The starting design was a 120-residue nanobody, modelled against a PilZ domain-containing protein from Pseudoalteromonas.

Target sequence: MANIEDRRAFLRLDMEKELITVSWFDTNERQFIRDVMCIDVSKGGFKISIEREIAVNTEVKVQFKSHLKQSKIYVAKVLRAIKQDHGWYDIGLEFIK

Starting design: QVQLQESGGGLVQAGGSLRLSCAASGSISNIYTVGWYRQAPGKQRELVAAIFRDGSTKYANSVKGRFTISRDNAANTVYLQMNSLKPEDTAVYYCNVWIIRPGRPAEEYWGQGTQVTVSS

A model of the two together, with the target as the first chain:
Amino acid sequence: MANIEDRRAFLRLDMEKELITVSWFDTNERQFIRDVMCIDVSKGGFKISIEREIAVNTEVKVQFKSHLKQSKIYVAKVLRAIKQDHGWYDIGLEFIK
Amino acid sequence: QVQLQESGGGLVQAGGSLRLSCAASGSISNIYTVGWYRQAPGKQRELVAAIFRDGSTKYANSVKGRFTISRDNAANTVYLQMNSLKPEDTAVYYCNVWIIRPGRPAEEYWGQGTQVTVSS
């Protein structure tokens, strides 16, 4: 049986799901910045849903708690971009820094 | 609510140097990125360089090794040091700022531009 510590850790992860800031340059070298929710998280990457396509192989800067001046910027690369029936895109990202 | 003031443009001979400045004022607490873009007559505006608040940078391939972006956080000013200038660098240079605040869409601001002219 899962113990109380495991249940509370899982619940805190759900409750600590927060907006993340993603920043990238499109193929015309125009910068975009969005606050998004992660919809799937793994050790090496994550998935987001966003209203705009991000091309595969695009480098994306990722920041948690971006309102804090000292928050770290991570770097990820787009592995896949899949348009969903509702018109938004599922973007799969792999951390590289 | 954010004002960007560019300076440092002008006329210079090929091989020379200029230093551009972009001073930000107003509601500037959460600057995420400061960038320099340029537009030559008849061409699209293109990225030259950007600096993020963590100090990381991005450069266009055409300027790598010649241009350096830097910032002075105490003065809320970003610089573009342009060395080994070529006539192809002739353009209007624009400062661009992205500001991020929690619970609000990211905000983008542009300066008015400063002319850089490089003569042969």

Residues are numbered sequentially along each chain, without an antibody numbering scheme. The nanobody lay across the target's strands. Its CDR1 and CDR3 loops gathered around target Gln31 and Ile33, while CDR2 and framework Leu47 covered target Phe25. Two salt bridges joined the chains, binder Lys58 to target Glu29 and binder Glu108 to target Arg30. All structures and effects here were computed rather than measured, by comparing how a model rated each predicted interface.

## Variant 1: positions 98 and 100

Serines went in place of Trp98 and Ile100 in CDR3. The tryptophan had packed against target Gln31 and Ile33, and the isoleucine against target Ile33 and Ser66. The pair was predicted to diminish binding sharply, and no reliable pose emerged. Two small polar side chains probably left Ile33 poorly covered, though their separate effects could not be told apart.

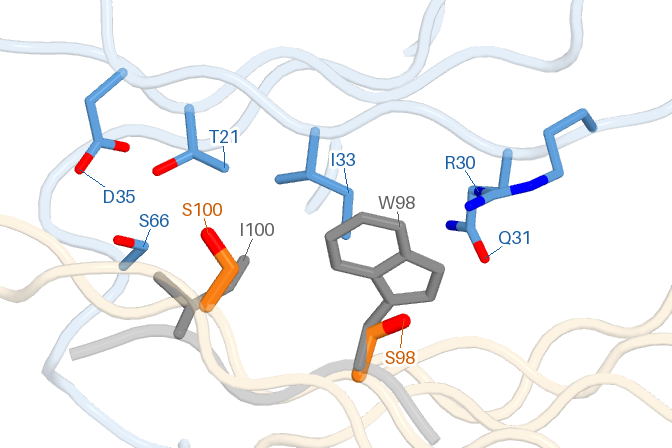
Serines in place of Trp98 and Ile100, laid onto the earlier pose near target Gln31, Ile33 and Ser66, with old side chains gray, new ones orange and target residues blue. Only one of the repeated predictions is pictured each time, with dashes for its possible hydrogen bonds; the text follows the consensus of the predictions, so the two can differ.

## Variant 2: position 30

Serine was put in place of Asn30, a CDR1 residue that only grazed target His67. Predicted binding was essentially unchanged. The serine made no lasting contact, suggesting that this position contributed little in the starting design, which remained the best so far.

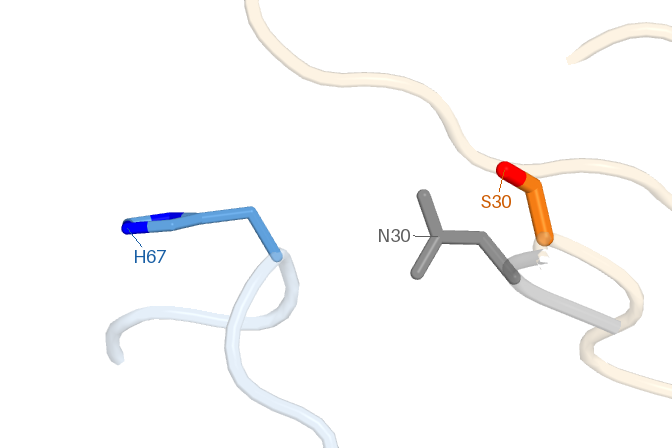
Serine in place of Asn30, beside target His67.

## Variant 3: positions 32 and 100

This variant had leucine in place of Tyr32 and asparagine in place of Ile100. The CDR1 tyrosine had rested on target Ser23, Ile33 and Gln63, and the isoleucine on target Ile33 and Ser66. The result was a predicted gain, and both mutations were kept.

Leu32 held on to target Ile33 alone. Asn100 formed a hydrogen bond with target Ser66, and binder Asn30 gained one to that serine's backbone. The pair may have sorted the chemistry better, with hydrocarbon facing the isoleucine and amides facing the serine.

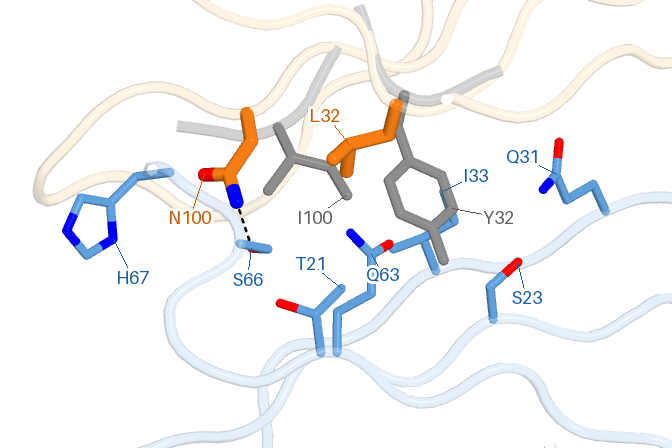
Leucine in place of Tyr32 and asparagine in place of Ile100, with target Ser23, Ile33, Gln63 and Ser66.

## Variant 4: positions 53 and 56

CDR2 received phenylalanine in place of Arg53 and tyrosine in place of Ser56. The arginine had hydrogen-bonded to target Ser71 and the backbone of target Ser66 and Leu68, while the serine lay at the fringe of target Lys61. Predicted binding stayed about level, and neither mutation was retained.

The pose shifted, with Phe53 against target Ser71 and Tyr56 against target Lys61. Among other changes, binder Asp54 gained a salt bridge to that lysine, while binder Asn30 lost its hydrogen bond. These exchanges apparently cancelled out.

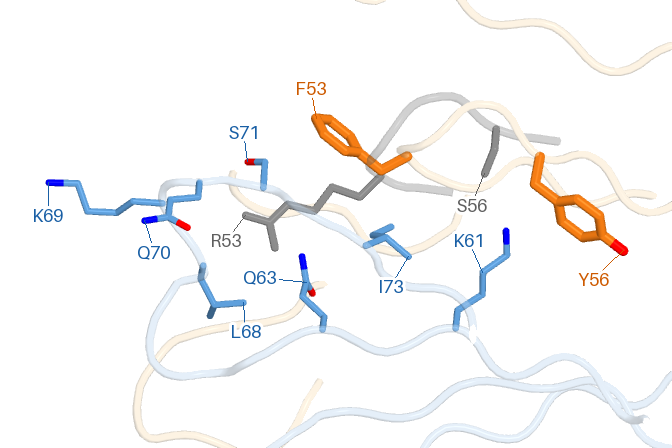
Phenylalanine in place of Arg53 and tyrosine in place of Ser56, near target Lys61, Leu68 and Ser71.

## Variant 5: position 58

Glutamine stood in place of Lys58, the CDR2 residue that lay against target Phe25 and paired with target Glu29. A large predicted loss followed, and the model could not place the nanobody with confidence. Lysine offers a hydrocarbon stem for an aromatic ring and a positive tip for a carboxylate. Glutamine is shorter and neutral, and probably could not fill both roles.

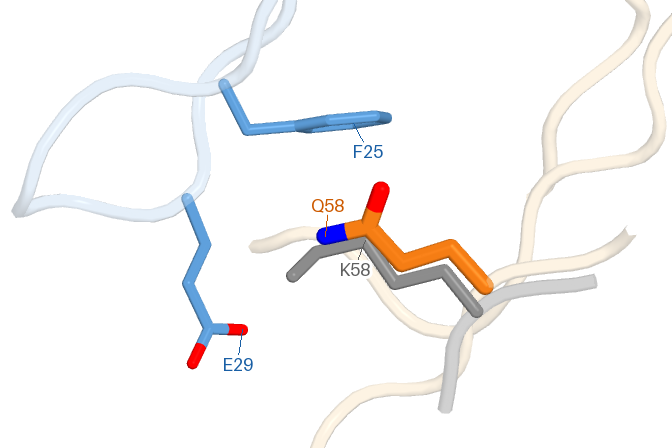
Glutamine in place of Lys58, with target Phe25 and Glu29.

## Variant 6: position 33

Serine went in place of Thr33 in CDR1, which both packed on and hydrogen-bonded to target Gln31. This mutation was predicted to boost binding and joined the best design so far.

Ser33 preserved the hydrogen bond without the packing, and binder Arg53 gained a hydrogen bond to target Gln63. Removing threonine's methyl group may have eased a tight fit and let the neighboring loop settle.

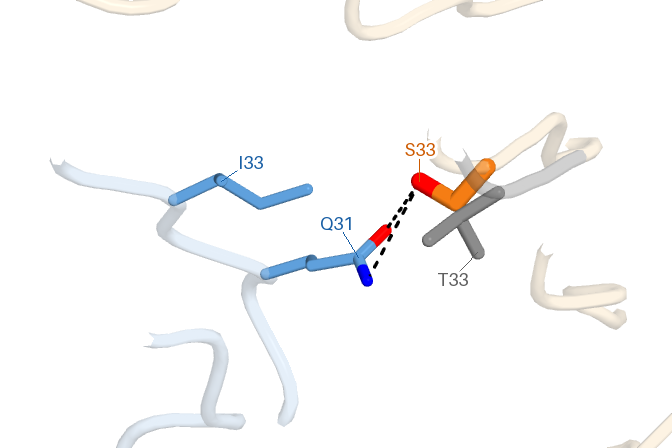
Serine in place of Thr33, near target Gln31 and Ile33.

## Variant 7: positions 30 and 108

The mutations were valine in place of Asn30, then bonded to the backbone of target Ser66, and threonine in place of Glu108, the CDR3 partner of target Arg30. Together they were predicted to diminish binding and were set aside.

Val30 leaned on target His67, but Thr108 found no stable partner. Framework Tyr37 also lost a hydrogen bond to the backbone of target Gln31. Binder Arg53 picked up contacts with target Lys69 and Ile73, which apparently did not offset a missing salt bridge and the lost hydrogen bonds.

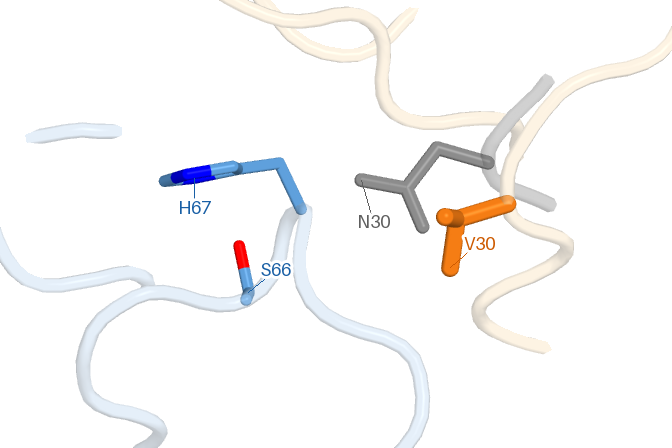
Valine in place of Asn30, near target Ser66 and His67.

## Variant 8: positions 104 and 106

Prolines were placed in CDR3, in place of Arg104 and Ala106. The arginine had only brushed target Asp35, whereas the alanine touched target Ile33 and made a backbone hydrogen bond to target Asp35. There was no appreciable predicted change, so the prolines were dropped.

Pro104 had no consistent contact, and Pro106 packed on target Ile33 and Asp35. Proline has no backbone NH to donate, but its added packing may have made up for the lost bond.

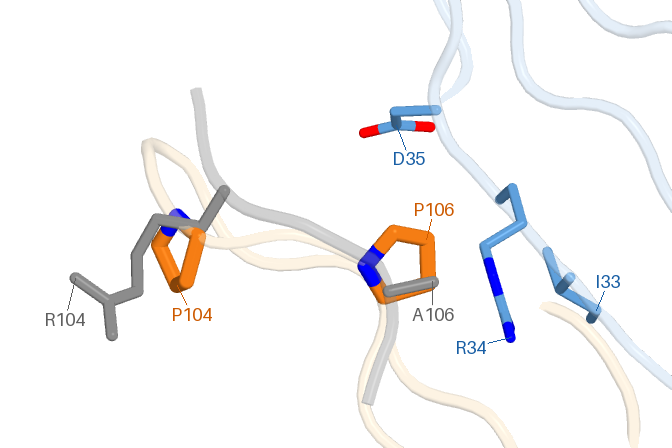
Prolines in place of Arg104 and Ala106, alongside target Ile33, Arg34 and Asp35.

## Variant 9: positions 52 and 105

Here aspartate went in place of Phe52 in CDR2, and leucine in place of Pro105 in CDR3. The phenylalanine had spread over target Ser23, Lys61, Gln63 and Ile73, while the proline scarcely reached target Asp35. The combination gave a predicted gain and became the best design so far.

Asp52 formed a salt bridge with target Lys61 and Leu105 packed against target Asp35, although binder Ala106 slipped off target Ile33. The patch under position 52 was mostly polar and carried a positive charge, so a carboxylate plausibly suited it better than a ring. The leucine may also have contributed.

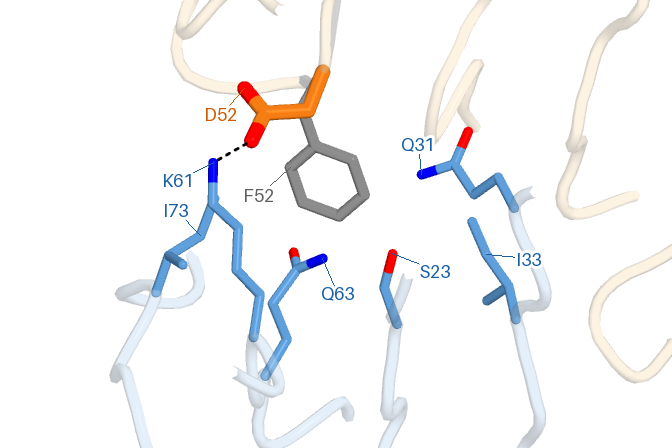
Aspartate in place of Phe52, among target Ser23, Lys61, Gln63 and Ile73.

## Variant 10: position 53

Leucine was tried in place of Arg53, which by then hydrogen-bonded to target Gln63 and the backbone of target Lys69. The mutation was predicted to boost binding and was carried forward.

Leu53 settled on the small strand residues Thr21 and Ser23 of the target. Binder Asp52 gained hydrogen bonds to target Ser23 and Gln31, and binder Asp54 packed on target Lys61. A compact side chain seems to have let CDR2 sit more snugly, so some of the benefit probably came through its neighbors.

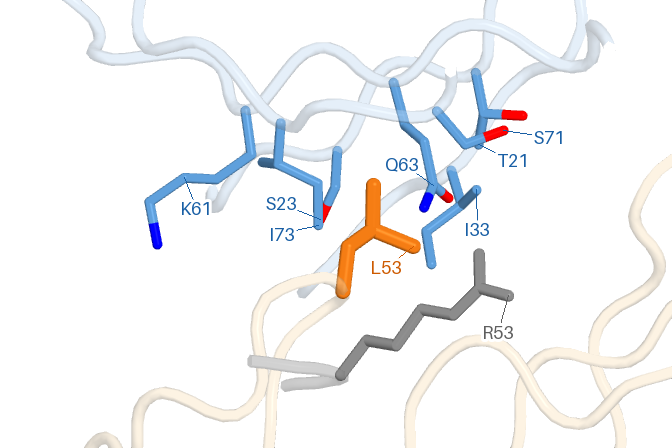
Leucine in place of Arg53, near target Thr21, Ser23 and Gln63.

## Variant 11: position 108

Aspartate in place of Glu108 shortened the side chain that paired with target Arg30. Predicted binding hardly moved, and the glutamate stayed. Asp108 made the same salt bridge, suggesting that charge mattered more here than exact reach.

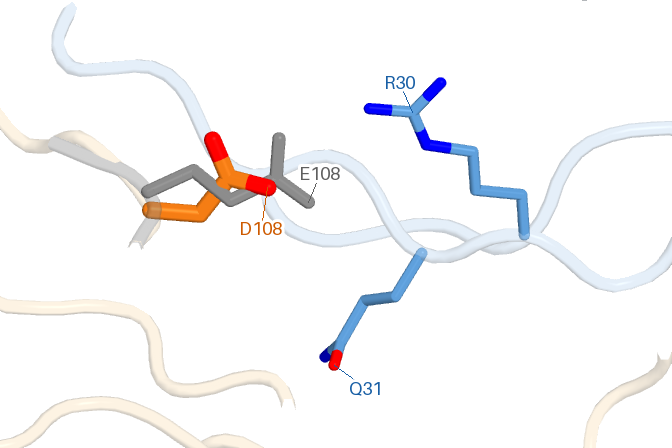
Aspartate in place of Glu108, with target Arg30 and Gln31.

## Variant 12: positions 33 and 56

Alanines went in place of Ser33 and Ser56, which hydrogen-bonded to target Gln31 and Lys61 respectively. The prediction was about the same as for the best design so far, which kept its serines.

Both alanines made only glancing contact, and binder Asn100 lost a hydrogen bond to target Asp35. Neither hydroxyl therefore seemed essential. At position 33, small size may have counted for more than the bond.

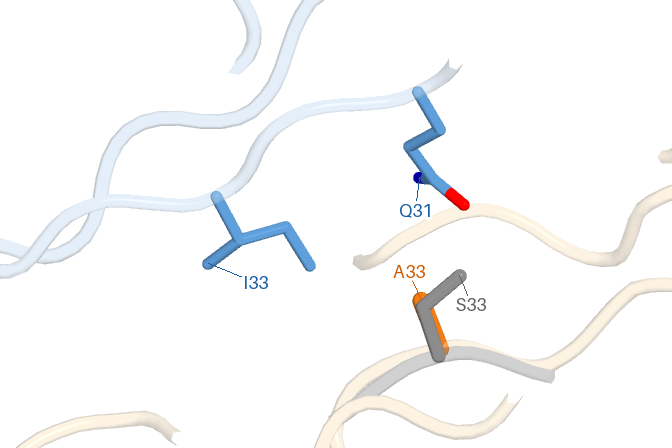
Alanine in place of Ser33, near target Gln31 and Ile33.

## Variant 13: positions 56 and 58

Alanine in place of Ser56 was combined with leucine in place of Lys58. The serine had bonded to target Lys61, and the lysine had engaged target Phe25 and Glu29. The predicted loss was severe, with no dependable pose.

Because Ala56 had been tolerated in the previous variant, Leu58 was the likelier cause. Leucine could in principle pack on a phenyl ring, but like glutamine it had no charge to offer target Glu29.

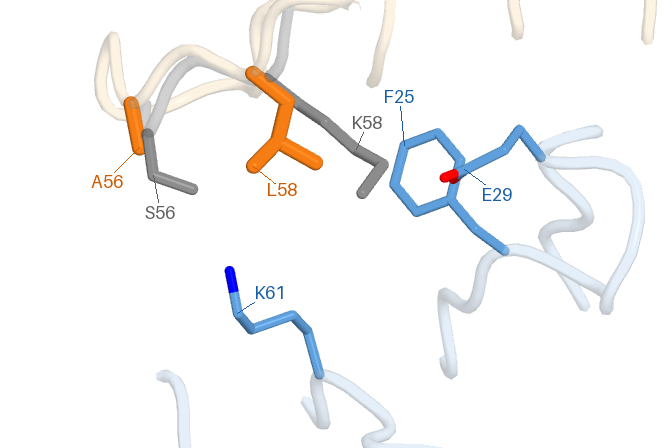
Alanine in place of Ser56 and leucine in place of Lys58, laid onto the earlier pose with target Phe25, Glu29 and Lys61.

## Variant 14: positions 33 and 50

This variant carried aspartate in place of Ser33, a partner of target Gln31, and glycine in place of Ala50, a CDR2 residue resting on target Phe25. It was predicted to diminish binding greatly, and the model settled on no convincing arrangement.

Aspartate may have forced a charge into a tight site near binder Asp52. Glycine removed a methyl group from against the target's ring and may have loosened CDR2. Either could have been responsible.

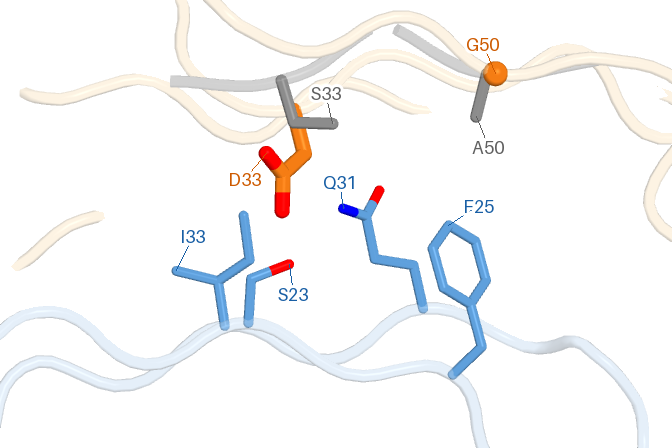
Aspartate in place of Ser33 and glycine in place of Ala50, laid onto the earlier pose near target Phe25 and Gln31.

## Variant 15: positions 32 and 53

Glutamine went in place of Leu32, which covered target Ile33, and phenylalanine in place of Leu53, which lay on target Thr21 and Ser23. A large predicted loss ruled the pair out.

Gln32 only skimmed target Thr21 and Ile33. Phe53 kept the leucine's contacts and added target Lys61, Gln63 and Ile73, so wider contact was no guarantee of improvement. Weaker hydrophobic cover on Ile33 was one plausible cause. Crowding by the ring was another, although an earlier design had tolerated Phe53 in a shifted pose.

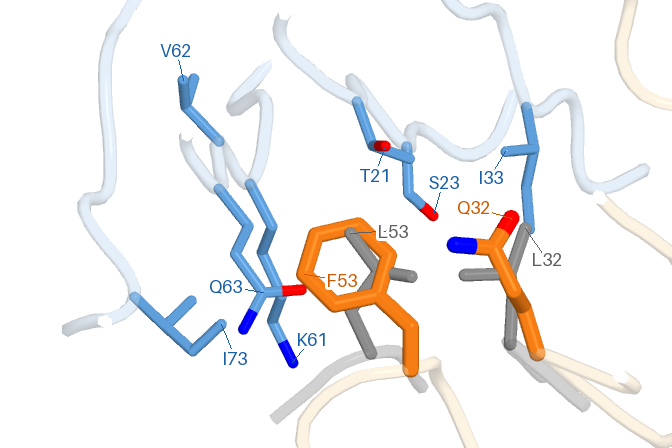
Glutamine in place of Leu32 and phenylalanine in place of Leu53, with target Thr21, Ser23, Ile33 and Lys61.

## Variant 16: positions 33 and 53

Threonine returned in place of Ser33, next to target Gln31, and glutamate went in place of Leu53, over target Thr21 and Ser23. These mutations were predicted to diminish binding steeply, leaving no trustworthy pose.

Threonine had already fared worse than serine, though it had allowed a pose. Glutamate added a third acid between binder Asp52 and Asp54, so repulsion and lost packing may have compounded the problem.

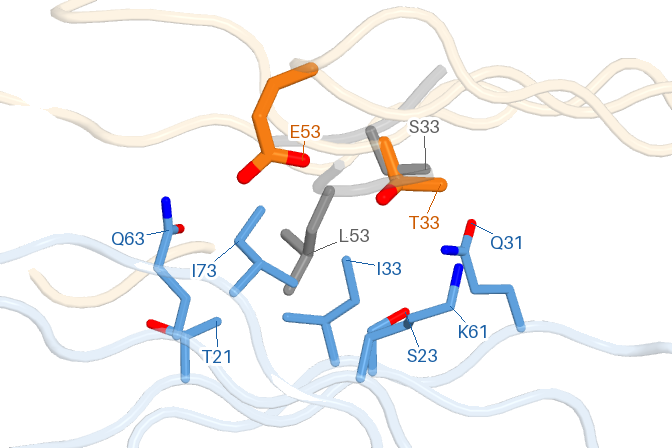
Threonine in place of Ser33 and glutamate in place of Leu53, laid onto the earlier pose near target Thr21, Ser23 and Gln31.

## What the predictions favored

The best design overall was variant 10, which carried Leu32, Ser33, Asp52, Leu53, Asn100 and Leu105. Its interface was modelled with confidence, and it showed a large predicted gain over the start.

Final design: QVQLQESGGGLVQAGGSLRLSCAASGSISNILSVGWYRQAPGKQRELVAAIDLDGSTKYANSVKGRFTISRDNAANTVYLQMNSLKPEDTAVYYCNVWINRPGRLAEEYWGQGTQVTVSS

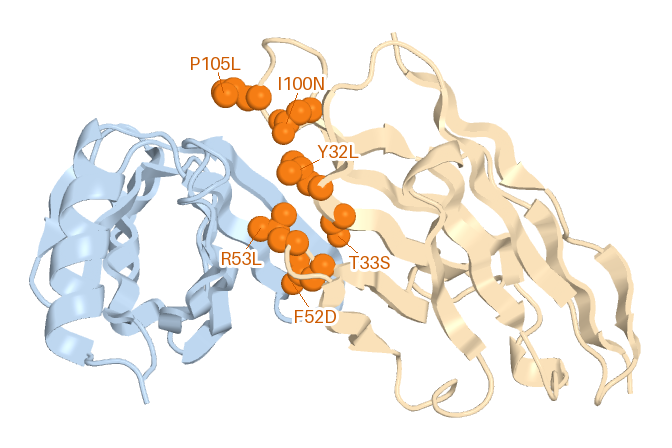
The whole final complex, with the target pale blue, the binder pale orange and the side chains that differ from the start as orange spheres.

The predictions favored hydrophobic cover over two target residues: Ile33, met by binder Leu32 and Trp98, and Phe25, met by binder Leu47, Ala50 and the stem of Lys58. Around these they favored matched charges, most clearly binder Lys58 against target Glu29. An acid of either length at binder position 108 served target Arg30, and binder Asp52 and Asp54 paired with target Lys61.

Size mattered too, with a small uncharged residue preferred at binder position 33 beside target Gln31, and leucine at position 53 over target Thr21 and Ser23. Binder Asn100, finally bonded to target Asp35 and Lys65, and Leu105, packed on target Asp35, each arrived in a favorable pair. Binder positions 56, 104 and 106 appeared more forgiving.

The clearest thing to avoid was a neutral residue at binder position 58. On evidence from paired mutations only, the predictions also argued against stripping the cover from target Ile33 or Phe25, removing the acid at binder position 108, and putting acids at binder positions 33 or 53.